Researcher: The target is a fibronectin-binding autotransporter adhesin from Nitrosospira sp. Nsp11, possibly a single domain of it: MPLVHAQQNLTLDASGAAAGAGGTGSWDTSSPSWFNGTTFQAWHNLASDNAIFDGTAGSVTLDTPITAYNPTFSTNGYIIDRGTLTLSGASPTVIVDAPMAIINSNLGGSSGLRKGGAGTLVLT

The starting design is a 65-residue minibinder: QLKREKVDKSDLEPIDLSELKNFIGKPLELGGENTVLQSKDGNTLYIVDDKEDDAFYISKESIKQ

A model of the two together, with the target as the first chain:
Amino acid sequence: MPLVHAQQNLTLDASGAAAGAGGTGSWDTSSPSWFNGTTFQAWHNLASDNAIFDGTAGSVTLDTPITAYNPTFSTNGYIIDRGTLTLSGASPTVIVDAPMAIINSNLGGSSGLRKGGAGTLVLT
Amino acid sequence: QLKREKVDKSDLEPIDLSELKNFIGKPLELGGENTVLQSKDGNTLYIVDDKEDDAFYISKESIKQ
């Protein structure tokens, strides 16, 4: 029987100590900056997890290539900056439920892009 | 303002997102709910309104000017 990982909705906390607090910091694969509902964990590129940007908006800088399923921006004013964010889902979707989010990072992935939510996604 | 036109999504393909910056001469603002697709020849980006099956479009050649 193949092992199927349940997809997680991981919520950013740049401090690694305050669940869902958001903020400014680095997106990497070693910092325990992602709250899974129970504990803080590192981001794992192969896990097919969704990224939730809530709490206090900040500038989130990619220090290494990051692969994610679907990002959701719940707080106004997040900026995803530098590096490459690869969207790995079969129908990758960026949801902006706040007035605006900005992605300056290069986007990757070959399965297109859907934009959801009532807010504005700005791609630079 | 780009003109909207009715589109058939079956005539369009998912974009390779690494190609997206080839269409963005100014920041691209995606309001509302839409799907980003490309023409089969890869030269035209379509921003398809998910509710109305029409789209704004951007050609690579218009951006290079």
């Amino acid at each position: 029987m193949p092992l199927v990982h349940a997809q997680q909705n991981l919520t950013l906390d740049a401090s690694g100590a305050a669940a869902g607090a958001g903020g400014t910091g680095s997106w990497d694969t070693s910092s325990p900056s992602w709250f899974n509902g129970t504990t803080f964990q590192a981001w794992h590129n192969l896990a097919s997890d969704n990224a939730i940007f809530d709490g206090t908006a900040g500038s989130v800088t990619l220090d290494t290539p990051i692969t994610a399923y679907n990002p959701t921006f719940s707080t106004n004013g997040y900026i995803i900056d530098r590096g490459t964010l690869t969207l790995s889902g079969a129908s990758p979707t960026v949801i902006v439920d706040a007035p605006m989010a900005i992605i300056n990072s290069n986007l990757g992935g070959s399965s297109g892009l859907r934009k959801g939510g009532a807010g504005t996604l700005v791609l630079t | 303002q780009l003109k909207r036109e009715k589109v058939d999504k079956s005539d369009l393909e998912p974009i390779d997102l690494s190609e997206l910056k080839n269409f963005i001469g100014k920041p691209l603002e995606l309001g509302g709910e839409n799907t980003v697709l490309q023409s089969k020849d890869g030269n035209t980006l379509y921003i398809v309104d998910d509710k109305e099956d029409d789209a704004f479009y951007i050609s690579k050649e218009s951006i290079k000017q």

How does it sit?

Modeller: All structures and binding outcomes here are computed predictions, with no measurement behind them. The binder lies along target residues 106 to 124, where its L28, L30, N34 and V36 form backbone hydrogen bonds with the target's L123, L121, K115 and L113, respectively. From the binder's first helix, L17 reaches target L87, L107 and L113. Binder E33 and D50 form salt bridges with target R114.

Researcher: What do S18→N and P27→A do?

Modeller: S18, in the first helix, shares a backbone hydrogen bond with target L107, and the loop residue P27 rests on target T124. Predicted affinity holds about level, so the parent stays. Both new residues only graze the target, while binder I15 and I24 gain packing that may compensate.

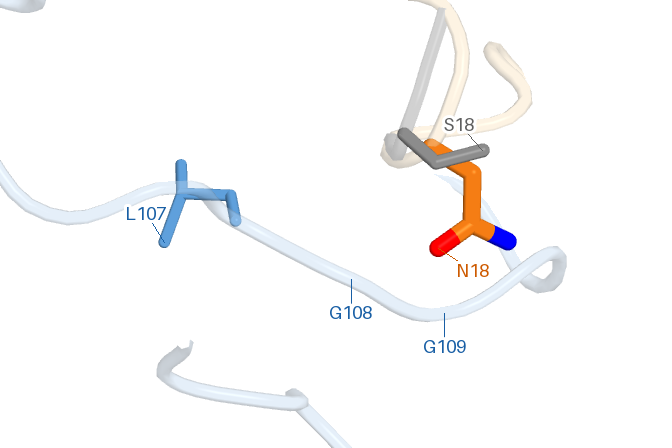
S18→N beside target L107, G108 and G109, with the old side chain gray, the new one orange and the target's residues blue. The close-ups each come from a single predicted structure, whose polar contacts are dashed; the discussion ignores those that don't recur across predictions.

Researcher: And I15→L with L17→H?

Modeller: I15, in a loop, bonds through its backbone to target G112, and L17 sits against the three target leucines, G108 and G112. This variant scores below the parent. L15 reaches target L113, but H17 loses it while gaining hydrogen bonds to the target backbone. Those bonds may be poor payment for putting a polar ring among leucines.

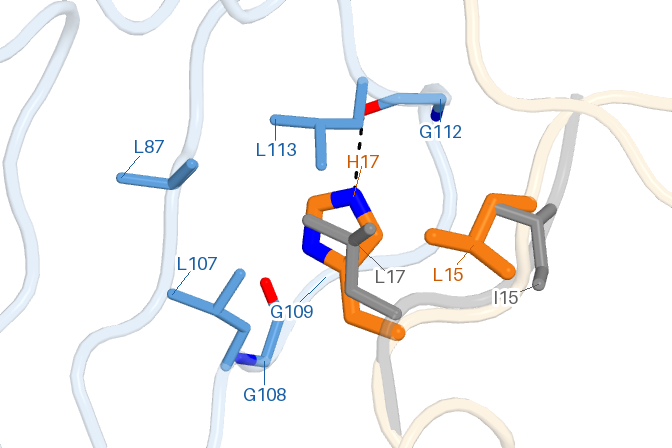
L17→H and I15→L with target L87, L107, G112 and L113.

Researcher: What about L17→E, L30→V and D50→E?

Modeller: Besides L17 in its leucine cluster, this changes L30, which lies on target K115 and L121 from the second strand, and D50, a loop partner of target R114. Predicted affinity falls. E50 keeps the salt bridge, but E17 loses target L87 and L113, and the shorter V30 no longer packs against L121. Either hydrophobic loss could be responsible.

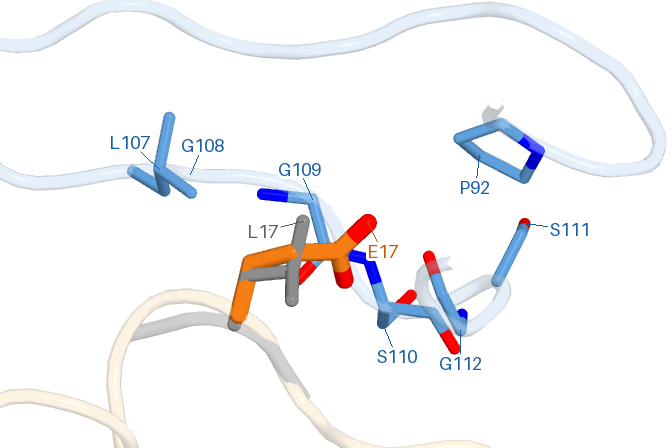
L17→E near target L107, G108, G109 and S110.

Researcher: How do N34→T and T35→E fare?

Modeller: Both are in the third strand, where N34 pairs with the backbone of target K115 and T35 only brushes L113 and R114. Predicted affinity rises, and this variant becomes the parent. T34 keeps the backbone bond, while E35 lies against target R114 and forms a salt bridge. The charge pair is a plausible cause, though threonine's preference for strands may also help.

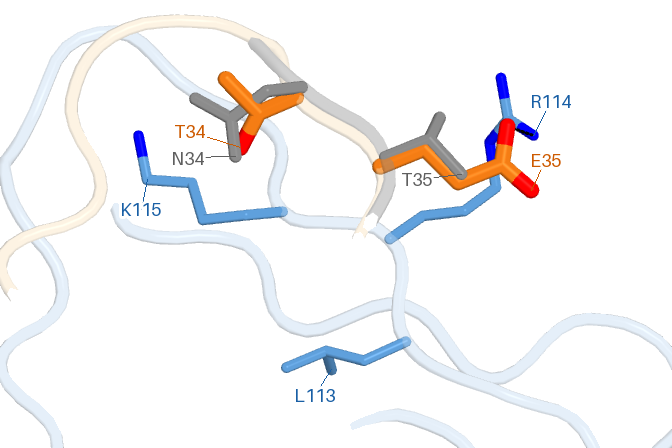
N34→T and T35→E beside target L113, R114 and K115.

Researcher: What happens with I15→Q, D16→S and L17→R?

Modeller: In the parent, I15 bonds to target G112, D16 touches S110, and L17 meets the leucine cluster. The variant scores far below it. All three replacements make only glancing contact, and the backbone bonds to target G109 and G112 disappear. Arginine's charge probably suits the cluster badly, although its effect is not isolated.

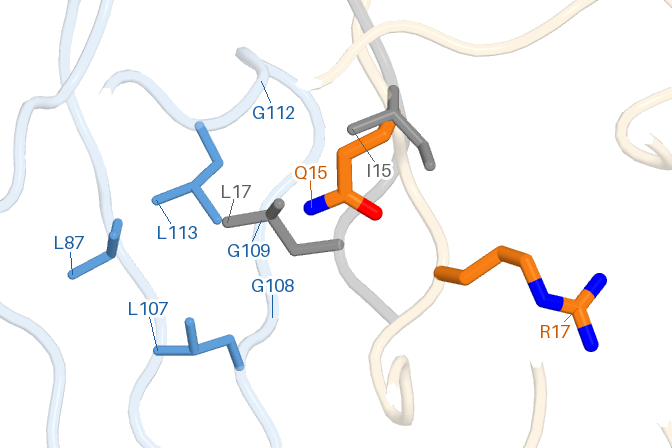
L17→R and I15→Q with target L87, L107, G112 and L113.

Researcher: And G31→K with T34→V?

Modeller: G31, in the second strand, skims target K115, G119 and T120, and T34 pairs with K115. Predicted affinity is about unchanged, and the parent is kept. K31 now leans on target T120, and V34 preserves the backbone bond, which suggests position 34 can manage without a hydroxyl.

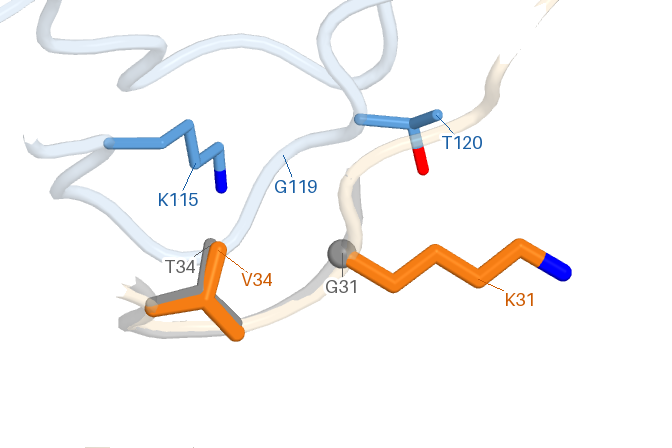
G31→K and T34→V near target K115, G119 and T120.

Researcher: What of I15→V, L28→Q and L30→M?

Modeller: I15 bonds to target G112, while in the second strand L28 covers target L123 and L30 covers K115 and L121. The combination scores below the parent. All three backbone bonds survive, V15 packs against G112 and M30 extends to L123, but Q28 gives up its packing there. Losing that nonpolar contact may outweigh the additions.

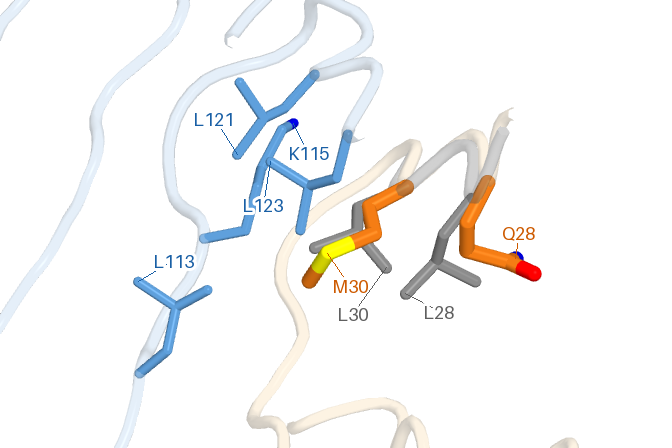
L30→M and L28→Q with target K115, L121 and L123.

Researcher: How about L28→F with E35→L?

Modeller: L28 lies on target L123, and E35 pairs with target R114. Predicted affinity falls sharply. The binder cannot be placed reliably, so there are no new contacts to interpret. Leucine cannot form the salt bridge, which is one possible cause.

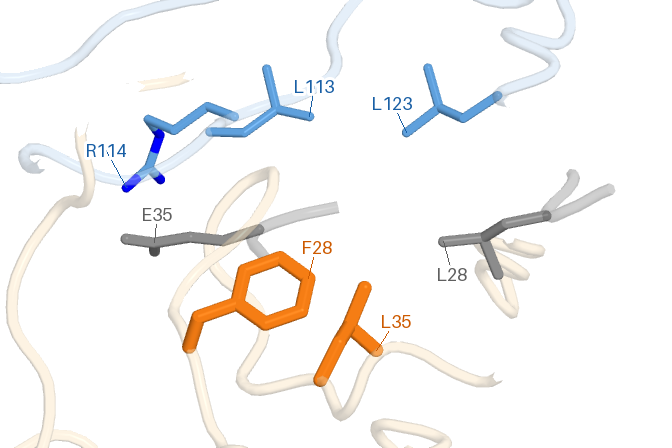
L28→F and E35→L, overlaid on the parent's pose, with target L113, R114 and L123.

Researcher: And L17→S with E35→Y?

Modeller: These replace the binder's contact with the leucine cluster and an acidic partner of target R114. The variant scores far below the parent, and its position on the target is uncertain. Serine is presumably too small and polar for the cluster, and tyrosine lacks the negative charge, but the two effects cannot be separated.

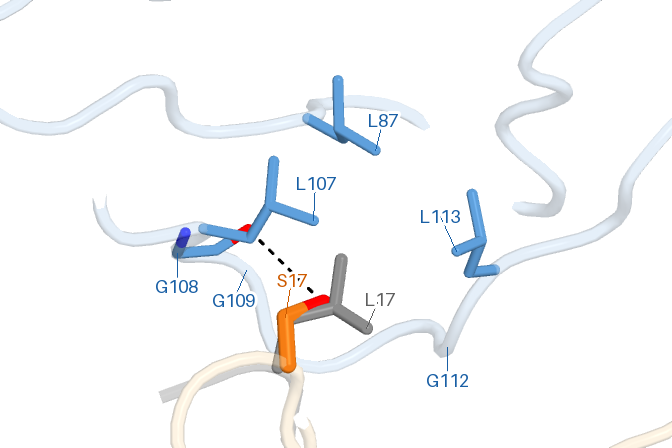
L17→S with target L87, L107 and L113.

Researcher: What do D16→Y and L17→M give?

Modeller: D16 rests on target S110, just ahead of L17 in the cluster. Here predicted affinity falls. Y16 still touches S110, and M17 keeps all three target leucines, adding P92 and losing G112. So small a change in contacts explains little, though flexible methionine may fit less snugly than leucine.

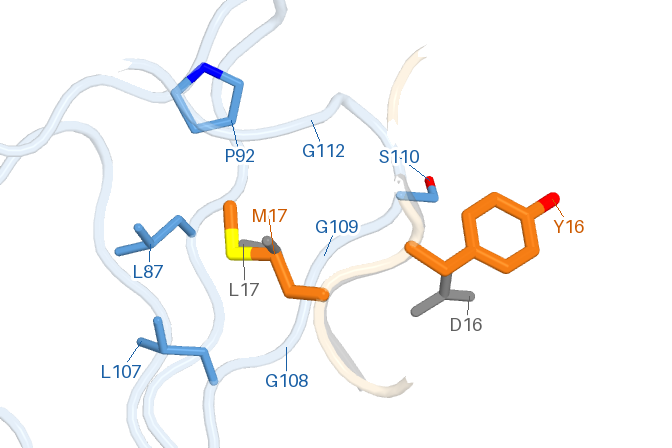
L17→M and D16→Y near target L87, P92, L107 and S110.

Researcher: What about L28→W with L30→Q?

Modeller: The two binder leucines lie on target L123 and L121, with L30 also touching K115. Replacing them brings a steep fall in predicted affinity. W28 still covers L123 and both backbone bonds remain, but Q30 loses its packing against L121. A polar amide on this hydrophobic surface is a likely cost, and tryptophan's bulk may add to it.

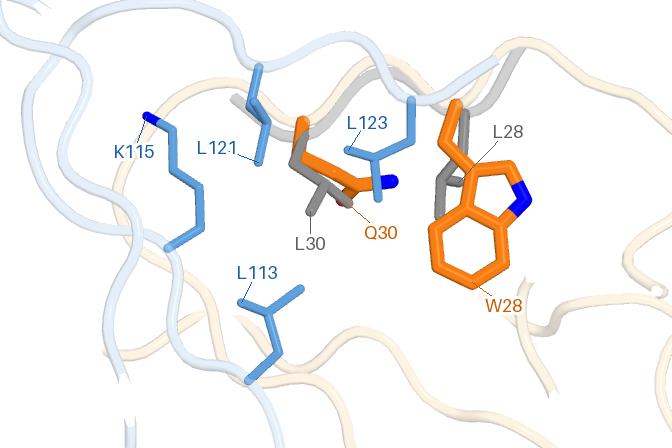
L30→Q and L28→W beside target K115, L121 and L123.

Researcher: And L17→N, E29→N and L30→F together?

Modeller: L17 occupies the cluster, E29 lightly touches target T120 to V122, and L30 lies on K115 and L121. The result scores below the parent. N29 meets target T120 and F30 reaches L123, though binder L28 loses its packing there. N17 hydrogen-bonds to the target backbone but lets go of L87 and L113. As with histidine, polar bonds seem not to replace leucine's fit.

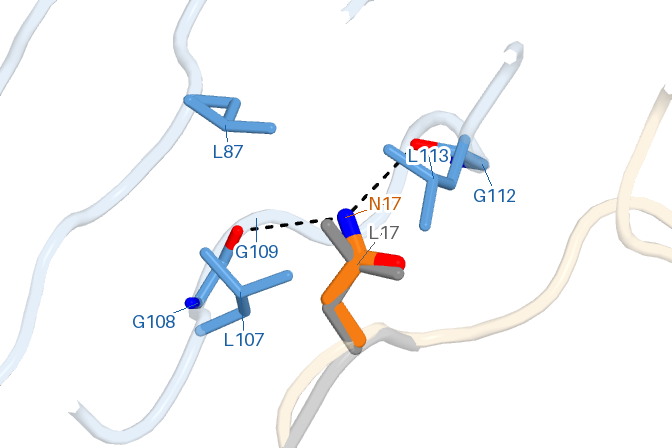
L17→N with target L87, L107, G108 and G112.

Researcher: How do D16→P, I24→S and L28→F compare?

Modeller: D16 touches target S110, the loop residue I24 grazes L123, and L28 packs against that same leucine. This variant scores about level with the parent, which is retained. P16 makes little contact and S24 none that lasts, while F28 keeps both the backbone bond and the packing. Phenylalanine thus looks tolerable here, pointing suspicion at E35→L in the earlier pairing.

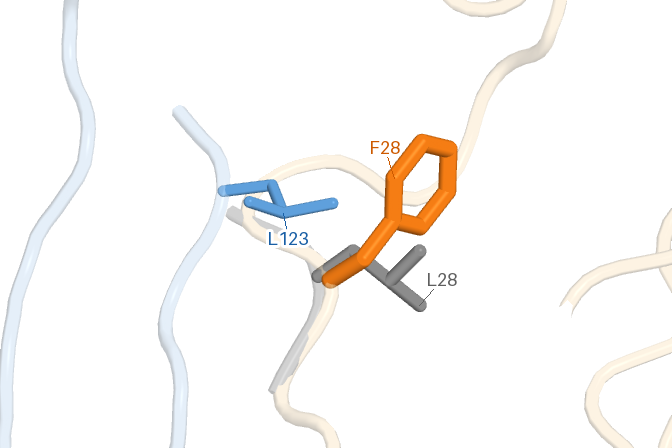
L28→F beside target L123.

Researcher: What happens with G31→K, Q38→M and V48→P?

Modeller: G31 skims the target around T120, and neither Q38 in the third strand nor V48 in the fourth has a lasting target contact. The variant scores above the parent and replaces it. K31 lies on T120, while M38 and P48 stay off the interface. Elsewhere, binder K21 gains hydrogen bonds to the backbone of target N104 and T124. Binder K9 no longer sits near the like charge of target R114, although D50 loses its salt bridge. Since G31→K made no difference alongside T34→V, the other two substitutions may help indirectly by adjusting the binder's shape.

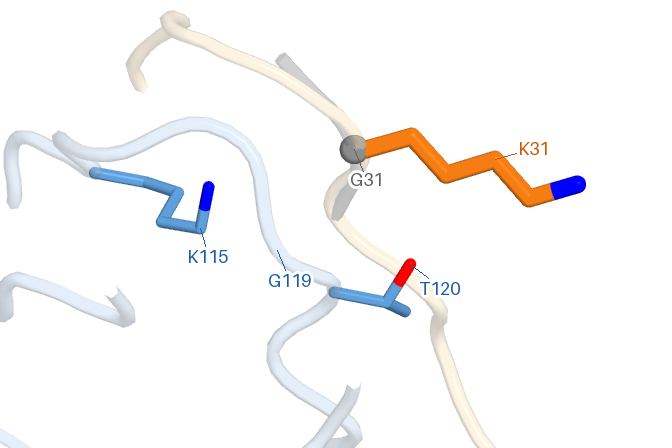
G31→K near target K115, G119 and T120.

Researcher: And K21→F with E33→K?

Modeller: K21, in the first helix, makes those two hydrogen bonds and rests on target N106. The loop residue E33 now touches target G116. Predicted affinity falls a long way. F21 trades the lysine's contacts for target L123, and K33 still touches G116, but binder E35 loses its salt bridge. Both the missing hydrogen bonds and a new positive charge near target R114 could contribute.

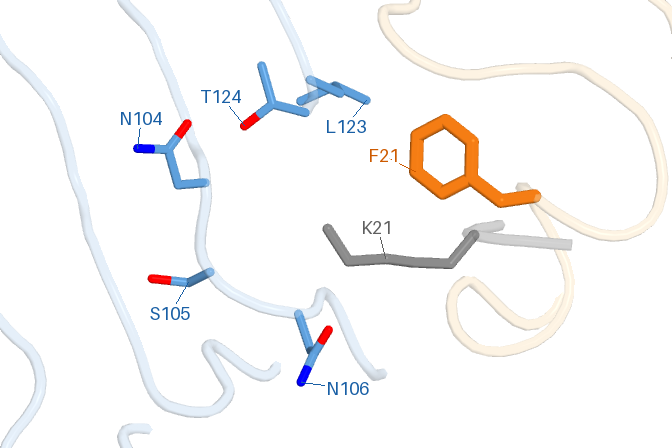
K21→F with target N104, N106, L123 and T124.

Researcher: What about I15→A, L17→A and G32→S?

Modeller: I15 bonds to and packs against target G112, L17 fills the cluster, and the backbone of G32, in a loop, bonds to target K115. This set scores below the parent. A15 and S32 lose those bonds, and A17 reaches only L107 of the three leucines. Binder S18 and E33 gain contacts, apparently too little to compensate.

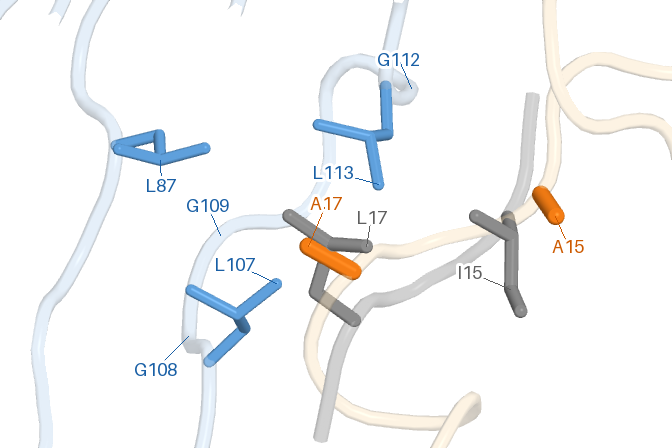
L17→A and I15→A near target L87, L107, G112 and L113.

Researcher: How do I15→T, S18→Q and L20→K fare?

Modeller: I15 and S18 hold the backbone of target G112 and L107, while L20, in the first helix, brushes L107 and L123. There is a large fall in predicted affinity. T15 keeps its bond but loses its packing, Q18 loses its bond, and binder K21 loses both of its own. K20 brings a charge close to the target's leucines, which may help unseat the helix.

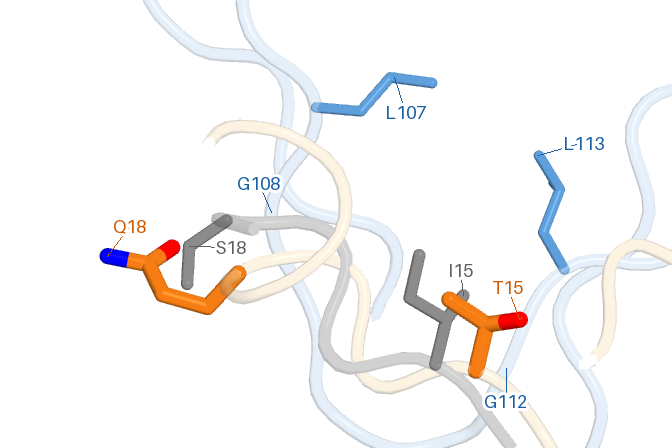
I15→T and S18→Q beside target L107, G108, G112 and L113.

Researcher: Which design comes out best overall?

Modeller: The one carrying G31→K, N34→T, T35→E, Q38→M and V48→P. It scores far above the starting design, and its interface is predicted with confidence: QLKREKVDKSDLEPIDLSELKNFIGKPLELKGETEVLMSKDGNTLYIPDDKEDDAFYISKESIKQ

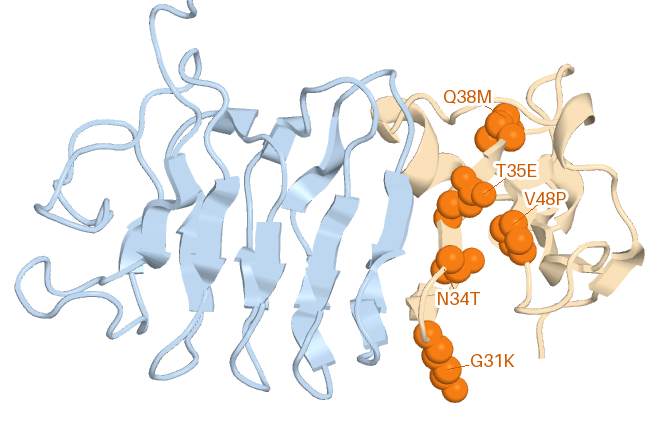
The final complex, with the target pale blue, the binder pale orange and side chains that differ from the start as orange spheres.

Researcher: So what does this target want from a binder?

Modeller: The predictions favor backbone pairing from binder positions 28, 30, 34 and 36, supported by hydrophobic side chains. They favor leucine at 17 against target L87, L107 and L113, and leucine at 30 against L121. Every variant replacing either scores below its parent, though always with other substitutions present. Position 28 appears to accept leucine or phenylalanine against target L123.

Around that core, they favor glutamate at 35 facing target R114, and lysine at 21 reaching the backbone of target N104 and T124. They weigh against polar or undersized side chains on the target's leucines, loss of the charge pair with R114, and changes that loosen the backbone bonds made by binder residues 15 to 18.